The starting design was a 90-residue helical minibinder against a bacterial cytokinin riboside 5'-monophosphate phosphoribohydrolase.

Target sequence: MDRQFLIDDFKIGEAWRLFRIMGEFVEGIETLHDVGPSVTIFGSARIKPDNPIYKKTETLAALFVKNKFSVITGGGGGVMEAANKGAAKAGGISIGLNIILPFEQKPNPFANIKVDFKYFFIRKFMFIKYAAAYIIMPGGFGTMDELFEAVTLIQTQRIKPFPLILVGSDYWTGLIDWIKDKLLAEKRISPEDLEILQIMDEPDEIVKAVERIIIL

Starting design: GRSEIYKKILKMAKDLLKEMDPDDKELFFELIDEFEKSDDEEEKEALLMMMALIVFKAFLKKYFKGDEEFFEFFDEFIEEMYEIVEEMLR

Predicted starting complex, target first:
Amino acid sequence: MDRQFLIDDFKIGEAWRLFRIMGEFVEGIETLHDVGPSVTIFGSARIKPDNPIYKKTETLAALFVKNKFSVITGGGGGVMEAANKGAAKAGGISIGLNIILPFEQKPNPFANIKVDFKYFFIRKFMFIKYAAAYIIMPGGFGTMDELFEAVTLIQTQRIKPFPLILVGSDYWTGLIDWIKDKLLAEKRISPEDLEILQIMDEPDEIVKAVERIIIL
Amino acid sequence: GRSEIYKKILKMAKDLLKEMDPDDKELFFELIDEFEKSDDEEEKEALLMMMALIVFKAFLKKYFKGDEEFFEFFDEFIEEMYEIVEEMLR
């Protein structure tokens, strides 16, 4: 279906906004349904290729591809670029789910499948629906937003659990300690809720952990 | 134009006929008749929207068959969209 054509012809009133929403779901679902098991990789949008996190992300994405996973990112720079680059160079499916804004991001050049979204929530749906796991590299508030949205959805049983892997114990241990010392200690969450989050460091162990859960 | 969108909806519907519930399929063909008879541009837009919703529901059934959590979410979404289109017809 030509989603862009439908949007252009029906962009009046609020009812036609919902028709455009249907078109983005159709395009996203048709594109992503057949890409096989996928991991979604989030992290800093600002790091450069000489940064150790960039190189680690590139390596990790390549390992996922070599183990028959497709790689999904938000299509931007930094960690997203590194993940798309690693996946593409390993000969795999490298997916960018881009957001279209008038003043904004230039998609990285390494995604070999690209889907463009005007509506943020449809893009977030695709991140969650097609992820066998979330891989969370060090990042800022946007990374935290994606992390805690997934945590909340799993905690409230709105989706089936999947692995949320925080990569880099040096970066993430402070957050986990704070969650334990405040949220768990004050009984704002249960001990089971904390098990949603896993900290790992080594790329080969991360890939094996994701593989084990998918098989089960 | 609307004629091109209508043709695309019919083409997509043809590929999804086996996915449509019997009641939805019957309604879809009634909407085709109403669309082709109508001289009212606002009515034609609402009819086209209803046809698109039926096709979208069939599309979702094709891709989410056996995924009850996501199918139930989209059933509620589609029901809300029907309500909006019905308000357009008032």

The binder sat mainly through helices 3 and 4 on a largely hydrophobic, helical surface. Helix 3 ran along target A15, F19, M22, V26 and I29, while helix 4 covered target L18, I21, F25 and F125. Between these helices, binder D67 formed a salt bridge with target K129. All structures were predicted, and every statement about binding came from scoring their interfaces, not from measurement.

## Candidate 1: F74E

Binder F74 rested against target F25 and F125. Replacing it with glutamate decreased predicted affinity sharply, and no reliable pose emerged. Burying a charge between aromatic rings was probably too costly.

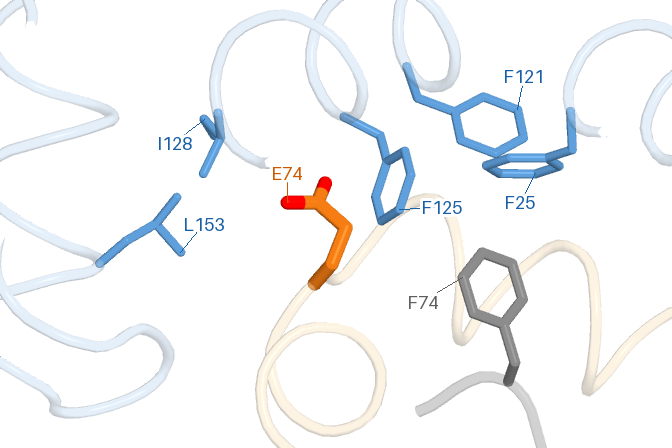
F74E overlaid on the earlier pose near target F25 and F125, with the old side chain gray, the new one orange and target residues blue. These views use one predicted model apiece and draw its polar contacts as dashes; a bond that most other predictions lack is treated as absent in the text.

## Candidate 2: E69Y

Binder E69, in helix 4, touched target K160. With tyrosine there, predicted affinity increased, making this the working design. Y69 spread across target Q157, R158, I159 and K160, and binder I5 picked up target F19. The ring likely gave this loop a broader packing surface.

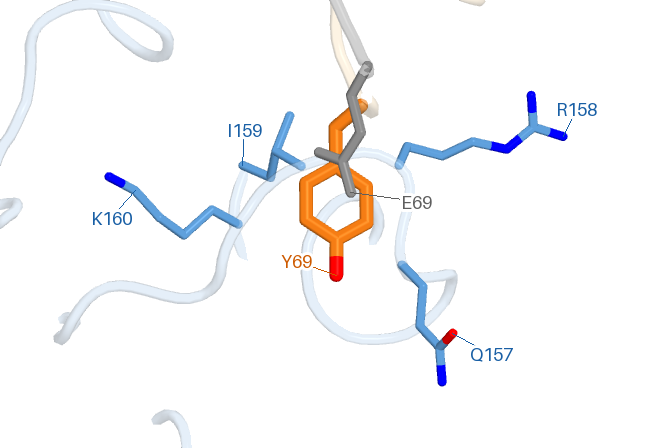
E69Y beside target Q157, R158, I159 and K160.

## Candidate 3: R2L

Binder R2, in helix 1, had no lasting target contact. Predicted affinity was essentially unchanged by leucine, which also stayed clear of the target. The substitution was not kept.

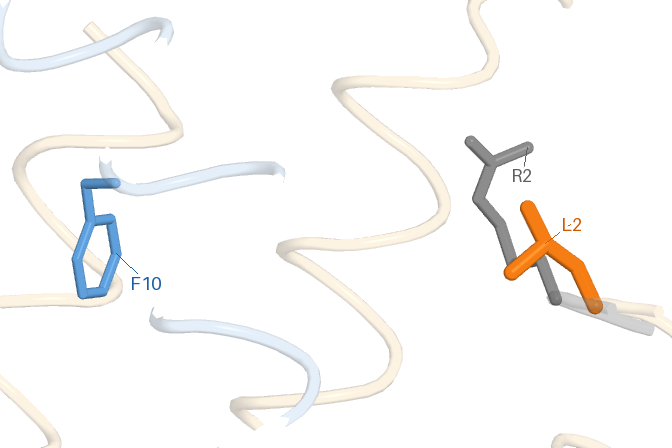
R2L with target F10.

## Candidate 4: R2A, E45D, Y63I, D67S

Binder R2 was free of the target, E45 grazed target A15, Y63 lay against target I29 and H33, and D67 paired with target K129. The combination brought a large decrease in predicted affinity and was discarded. The binder could not be placed reliably. Losing the ring and the salt bridge was a plausible cause, though no substitution was tested alone.

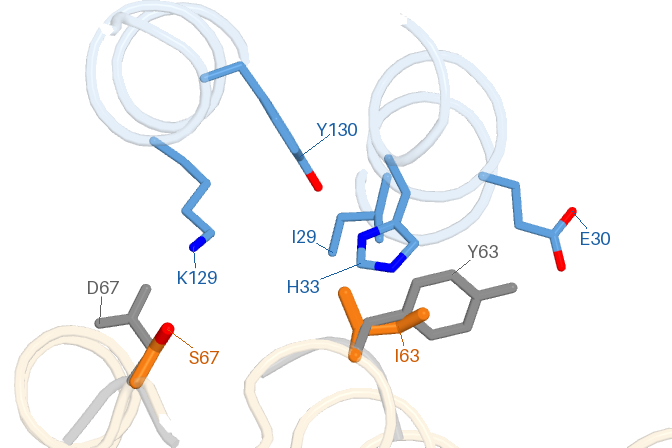
Y63I and D67S near target I29, H33 and K129.

## Candidate 5: F56V, M81V

Binder F56, in helix 3, covered target M22, F25 and V26, while M81, in helix 4, met target L18. Predicted affinity decreased steeply, leaving no dependable pose, and the working design stood. Valine may have been too short to fill these spaces, and it also suits helices poorly.

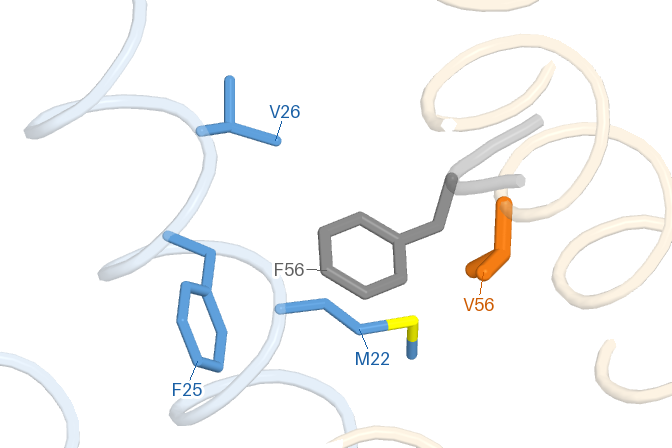
F56V overlaid on the earlier pose near target M22, F25 and V26.

## Candidate 6: M49L, L60A

In helix 3, binder M49 contacted target A15, L18 and F19, and L60 brushed target I29. An increase in predicted affinity followed, so both substitutions were carried forward. L49 kept the same partners, while A60 made no steady contact. Binder L48 gained target F19 and binder F73 gained target F25, although Y69 lost target K160. The pair may have let the helices settle more closely.

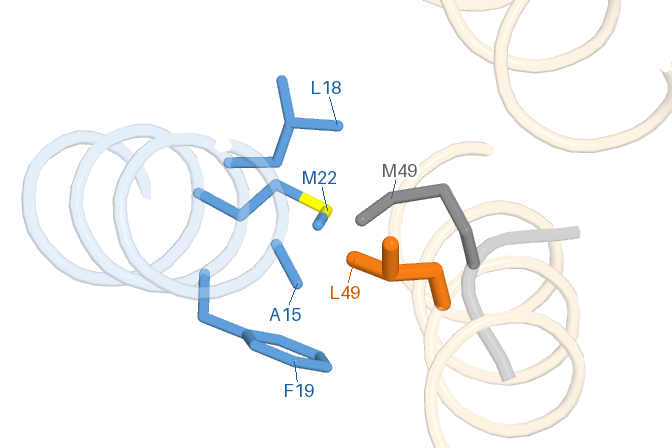
M49L among target A15, L18, F19 and M22.

## Candidate 7: E87R, M88A

Near the binder's C-terminus, E87 touched target I7 and M88 had no persistent partner. Predicted affinity held level, and neither substitution was adopted. Neither new residue engaged the target, suggesting that this end contributed little.

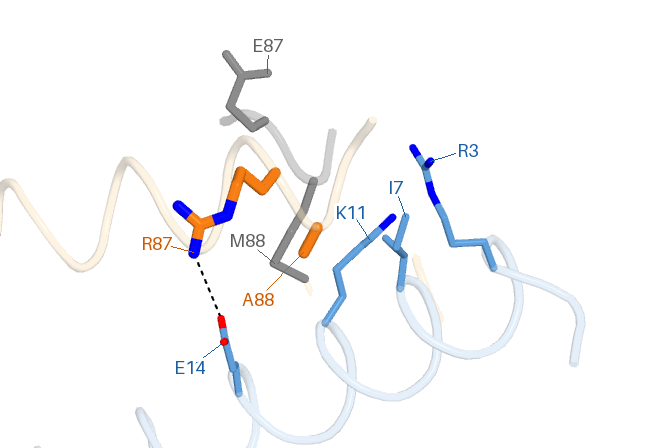
E87R and M88A near target R3, I7, K11 and E14.

## Candidate 8: F74L

Binder F74 still lay against target F25 and F125. Leucine increased predicted affinity and entered the working design. It retained both partners, and binder E76 gained a salt bridge to target R3. Taken with F74E, this suggested that the position needed a hydrophobic side chain but not a ring.

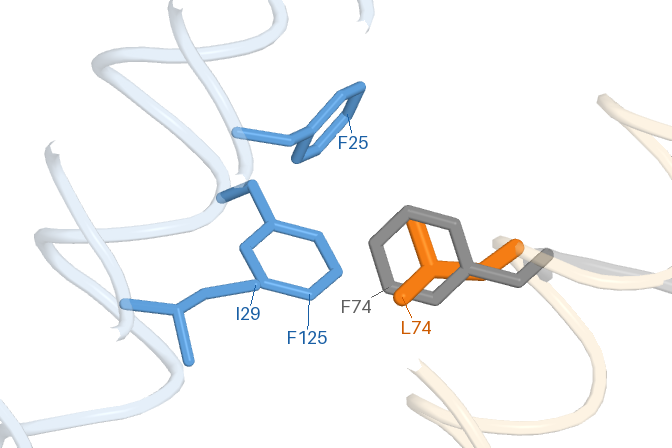
F74L beside target F25, I29 and F125.

## Candidate 9: E19Y, F70Q, E76D, F77W

Binder E19 made no steady contact, while F70 nestled among target F125, I128, K129 and I159. Binder E76 paired with target R3, and F77 touched target R3, L6 and I21. Predicted affinity decreased greatly, and the set was dropped.

Q70 retained only target F125 and K129, D76 lost the salt bridge, W77 shifted to target L18, I21 and M22, and Y19 stayed unengaged. Binder Y69 traded target L153 for K160, and binder F73 lost target F121. Poorer packing around position 70 was one possible cause among several.

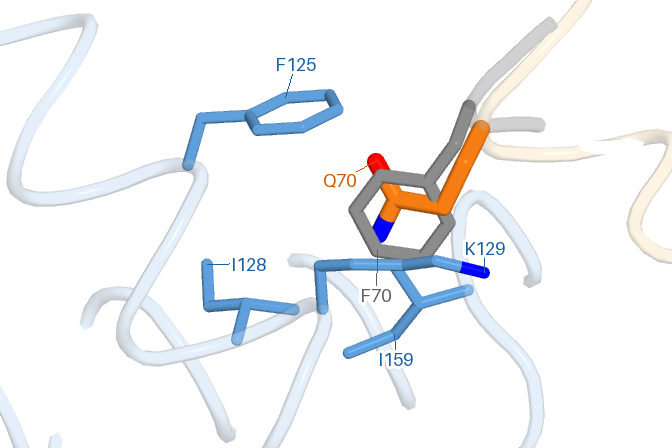
F70Q among target F125, I128, K129 and I159.

## Candidate 10: F64L, F70Q

Binder F64, at the end of helix 3, touched target I29, F125 and K129, next to the pocket holding binder F70. This pair decreased predicted affinity and was not retained. L64 lost target F125 and Q70 lost target I128 and I159, although binder D67 added packing against target K129. Removing both rings probably left the patch underfilled.

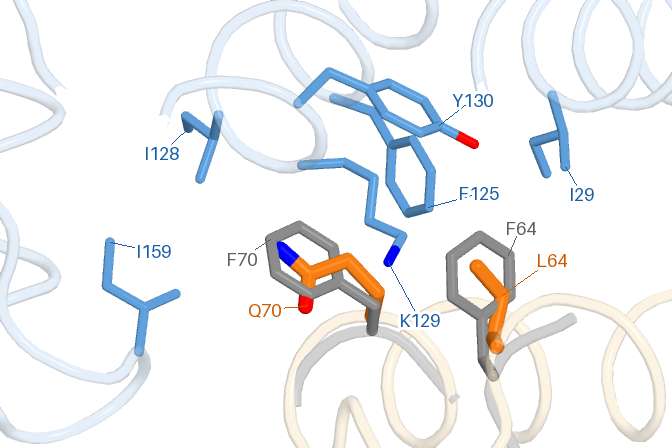
F64L and F70Q near target I29, F125, I128, K129 and I159.

## Candidate 11: I5L, F70E

Binder I5 leaned on target F19, and F70 occupied its pocket by target F125, I128, K129 and I159. The decrease in predicted affinity was large, so the working design stayed. L5 kept target F19. E70 formed a salt bridge with target K129 but gave up the hydrophobic contacts, and binder D67 and E76 lost their own bridges. The new ion pair apparently could not compensate.

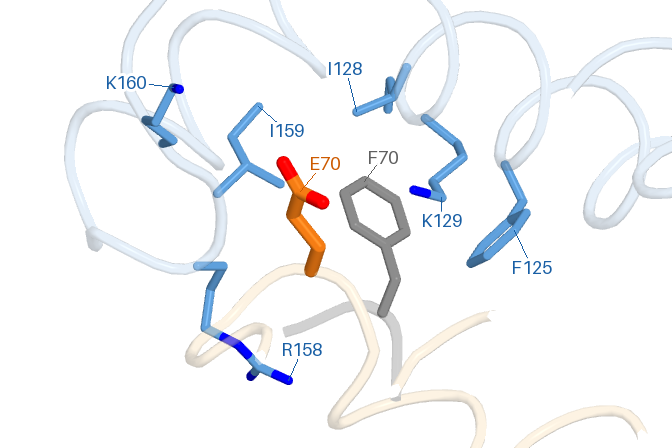
F70E near target F125, I128, K129 and I159.

## Candidate 12: I5L, E42D, F77W, M88A

Binder I5 touched target F19, and F77 touched target R3, L6 and I21. Binder E42 and M88 had no regular partners. Predicted affinity increased, and all four substitutions were kept.

W77 lay across target L18, I21 and M22, L5 stayed on target F19, and D42 and A88 remained unengaged. Binder E76 lost its bridge to target R3. Tryptophan's broad ring may have covered the hydrophobic helix better, though its share was not isolated. I5L and F77W thus looked less likely to explain the losses in candidates 11 and 9.

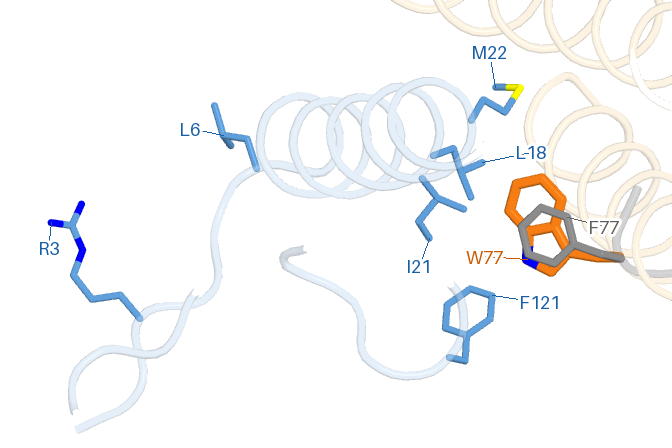
F77W near target R3, L6, L18, I21 and M22.

## Candidate 13: M12K, A52S

Binder M12 contacted target V26, and A52 faced target F19 and M22. There was no clear change in predicted affinity, and the pair was set aside. K12 formed a salt bridge with target E30, S52 kept alanine's partners, and binder L48 lost target F19. Gains and losses may have cancelled.

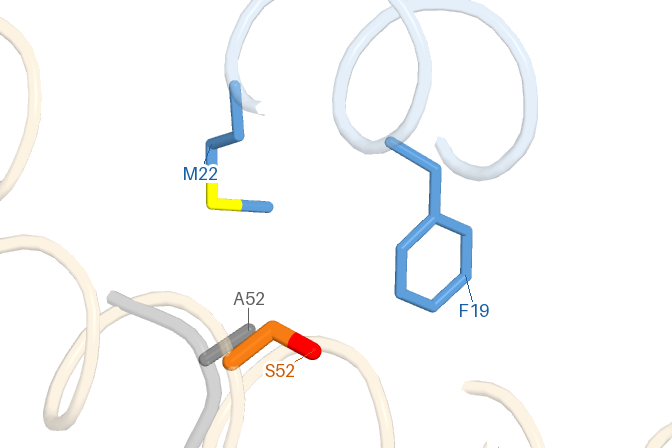
A52S against target F19 and M22.

## Candidate 14: E68S, F70Q

Binder E68 had no stable target contact, whereas F70 packed among target F125, I128, K129 and I159. Predicted affinity decreased markedly, and neither substitution was kept. S68 stayed free, Q70 again lacked target I128 and I159, and binder F73 lost target F121. Every candidate with a polar residue at 70 had fared worse, implicating that position, although it was never changed alone.

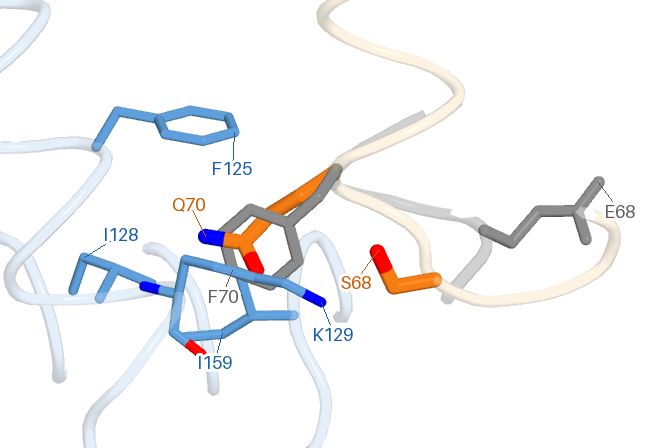
E68S and F70Q near target F125, I128, K129 and I159.

## Candidate 15: E45T, F64L

In helix 3, binder E45 rested on target A15, and F64 on target I29, F125 and K129. Together the substitutions increased predicted affinity and were carried forward. T45 only skimmed target A15 and F19, and L64 kept just target K129, so the contacts did not explain the gain. The result did suggest that F70Q, rather than F64L, had hurt candidate 10.

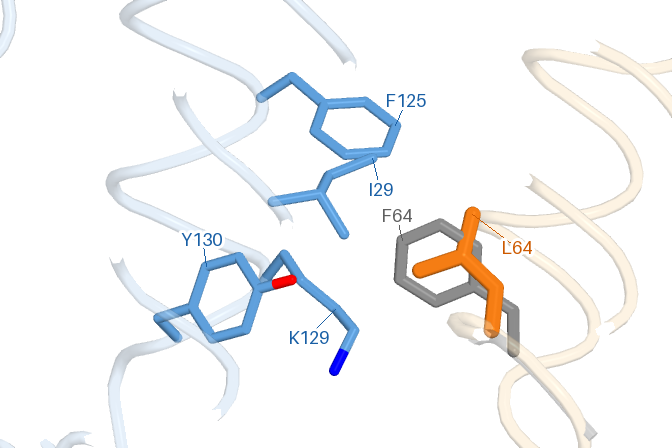
F64L near target I29, F125, K129 and Y130.

## The final design

Candidate 15 was the best overall, with a confidently modelled interface and a large increase in predicted affinity over the start. It carried I5L, E42D, E45T, M49L, L60A, F64L, E69Y, F74L, F77W and M88A.

Final design: GRSELYKKILKMAKDLLKEMDPDDKELFFELIDEFEKSDDEDEKTALLLMMALIVFKAFAKKYLKGDEYFFEFLDEWIEEMYEIVEEALR

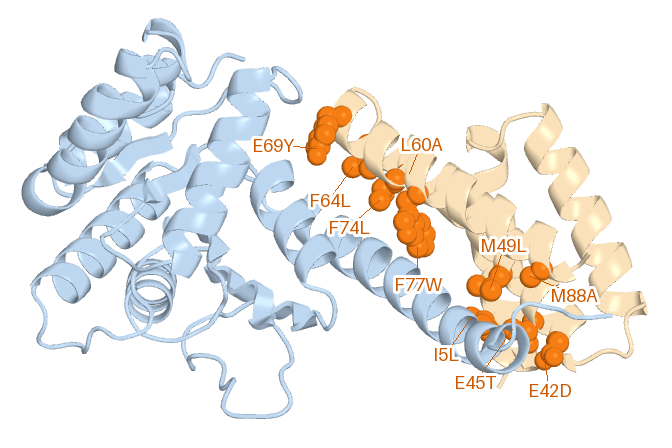
The final complex, with the target pale blue, the binder pale orange and side chains that differ from the start as orange spheres.

## What the target wanted

The predictions favored continuous hydrophobic cover from binder helices 3 and 4. In helix 3, that meant leucine at 49 by target A15, L18 and F19, and aromatic residues at 56, 59 and 63 along target M22 through H33. Binder D67 held the bridge to target K129.

In helix 4, they favored tyrosine at 69 against target R158 and I159, and phenylalanine at 70 among target F125, I128, K129 and I159. Leucine at 74 suited target F25 and F125, and tryptophan at 77 fitted over target L18, I21 and M22. Only the preferences at 69 and 74 rested on single substitutions.

The predictions disfavored charge at binder 74, polar residues at 70, shortening 56 and 81 together, and a combination that removed Y63 and D67. Changes near the binder's termini mattered little, and a new salt bridge was no evident improvement when it cost hydrophobic packing.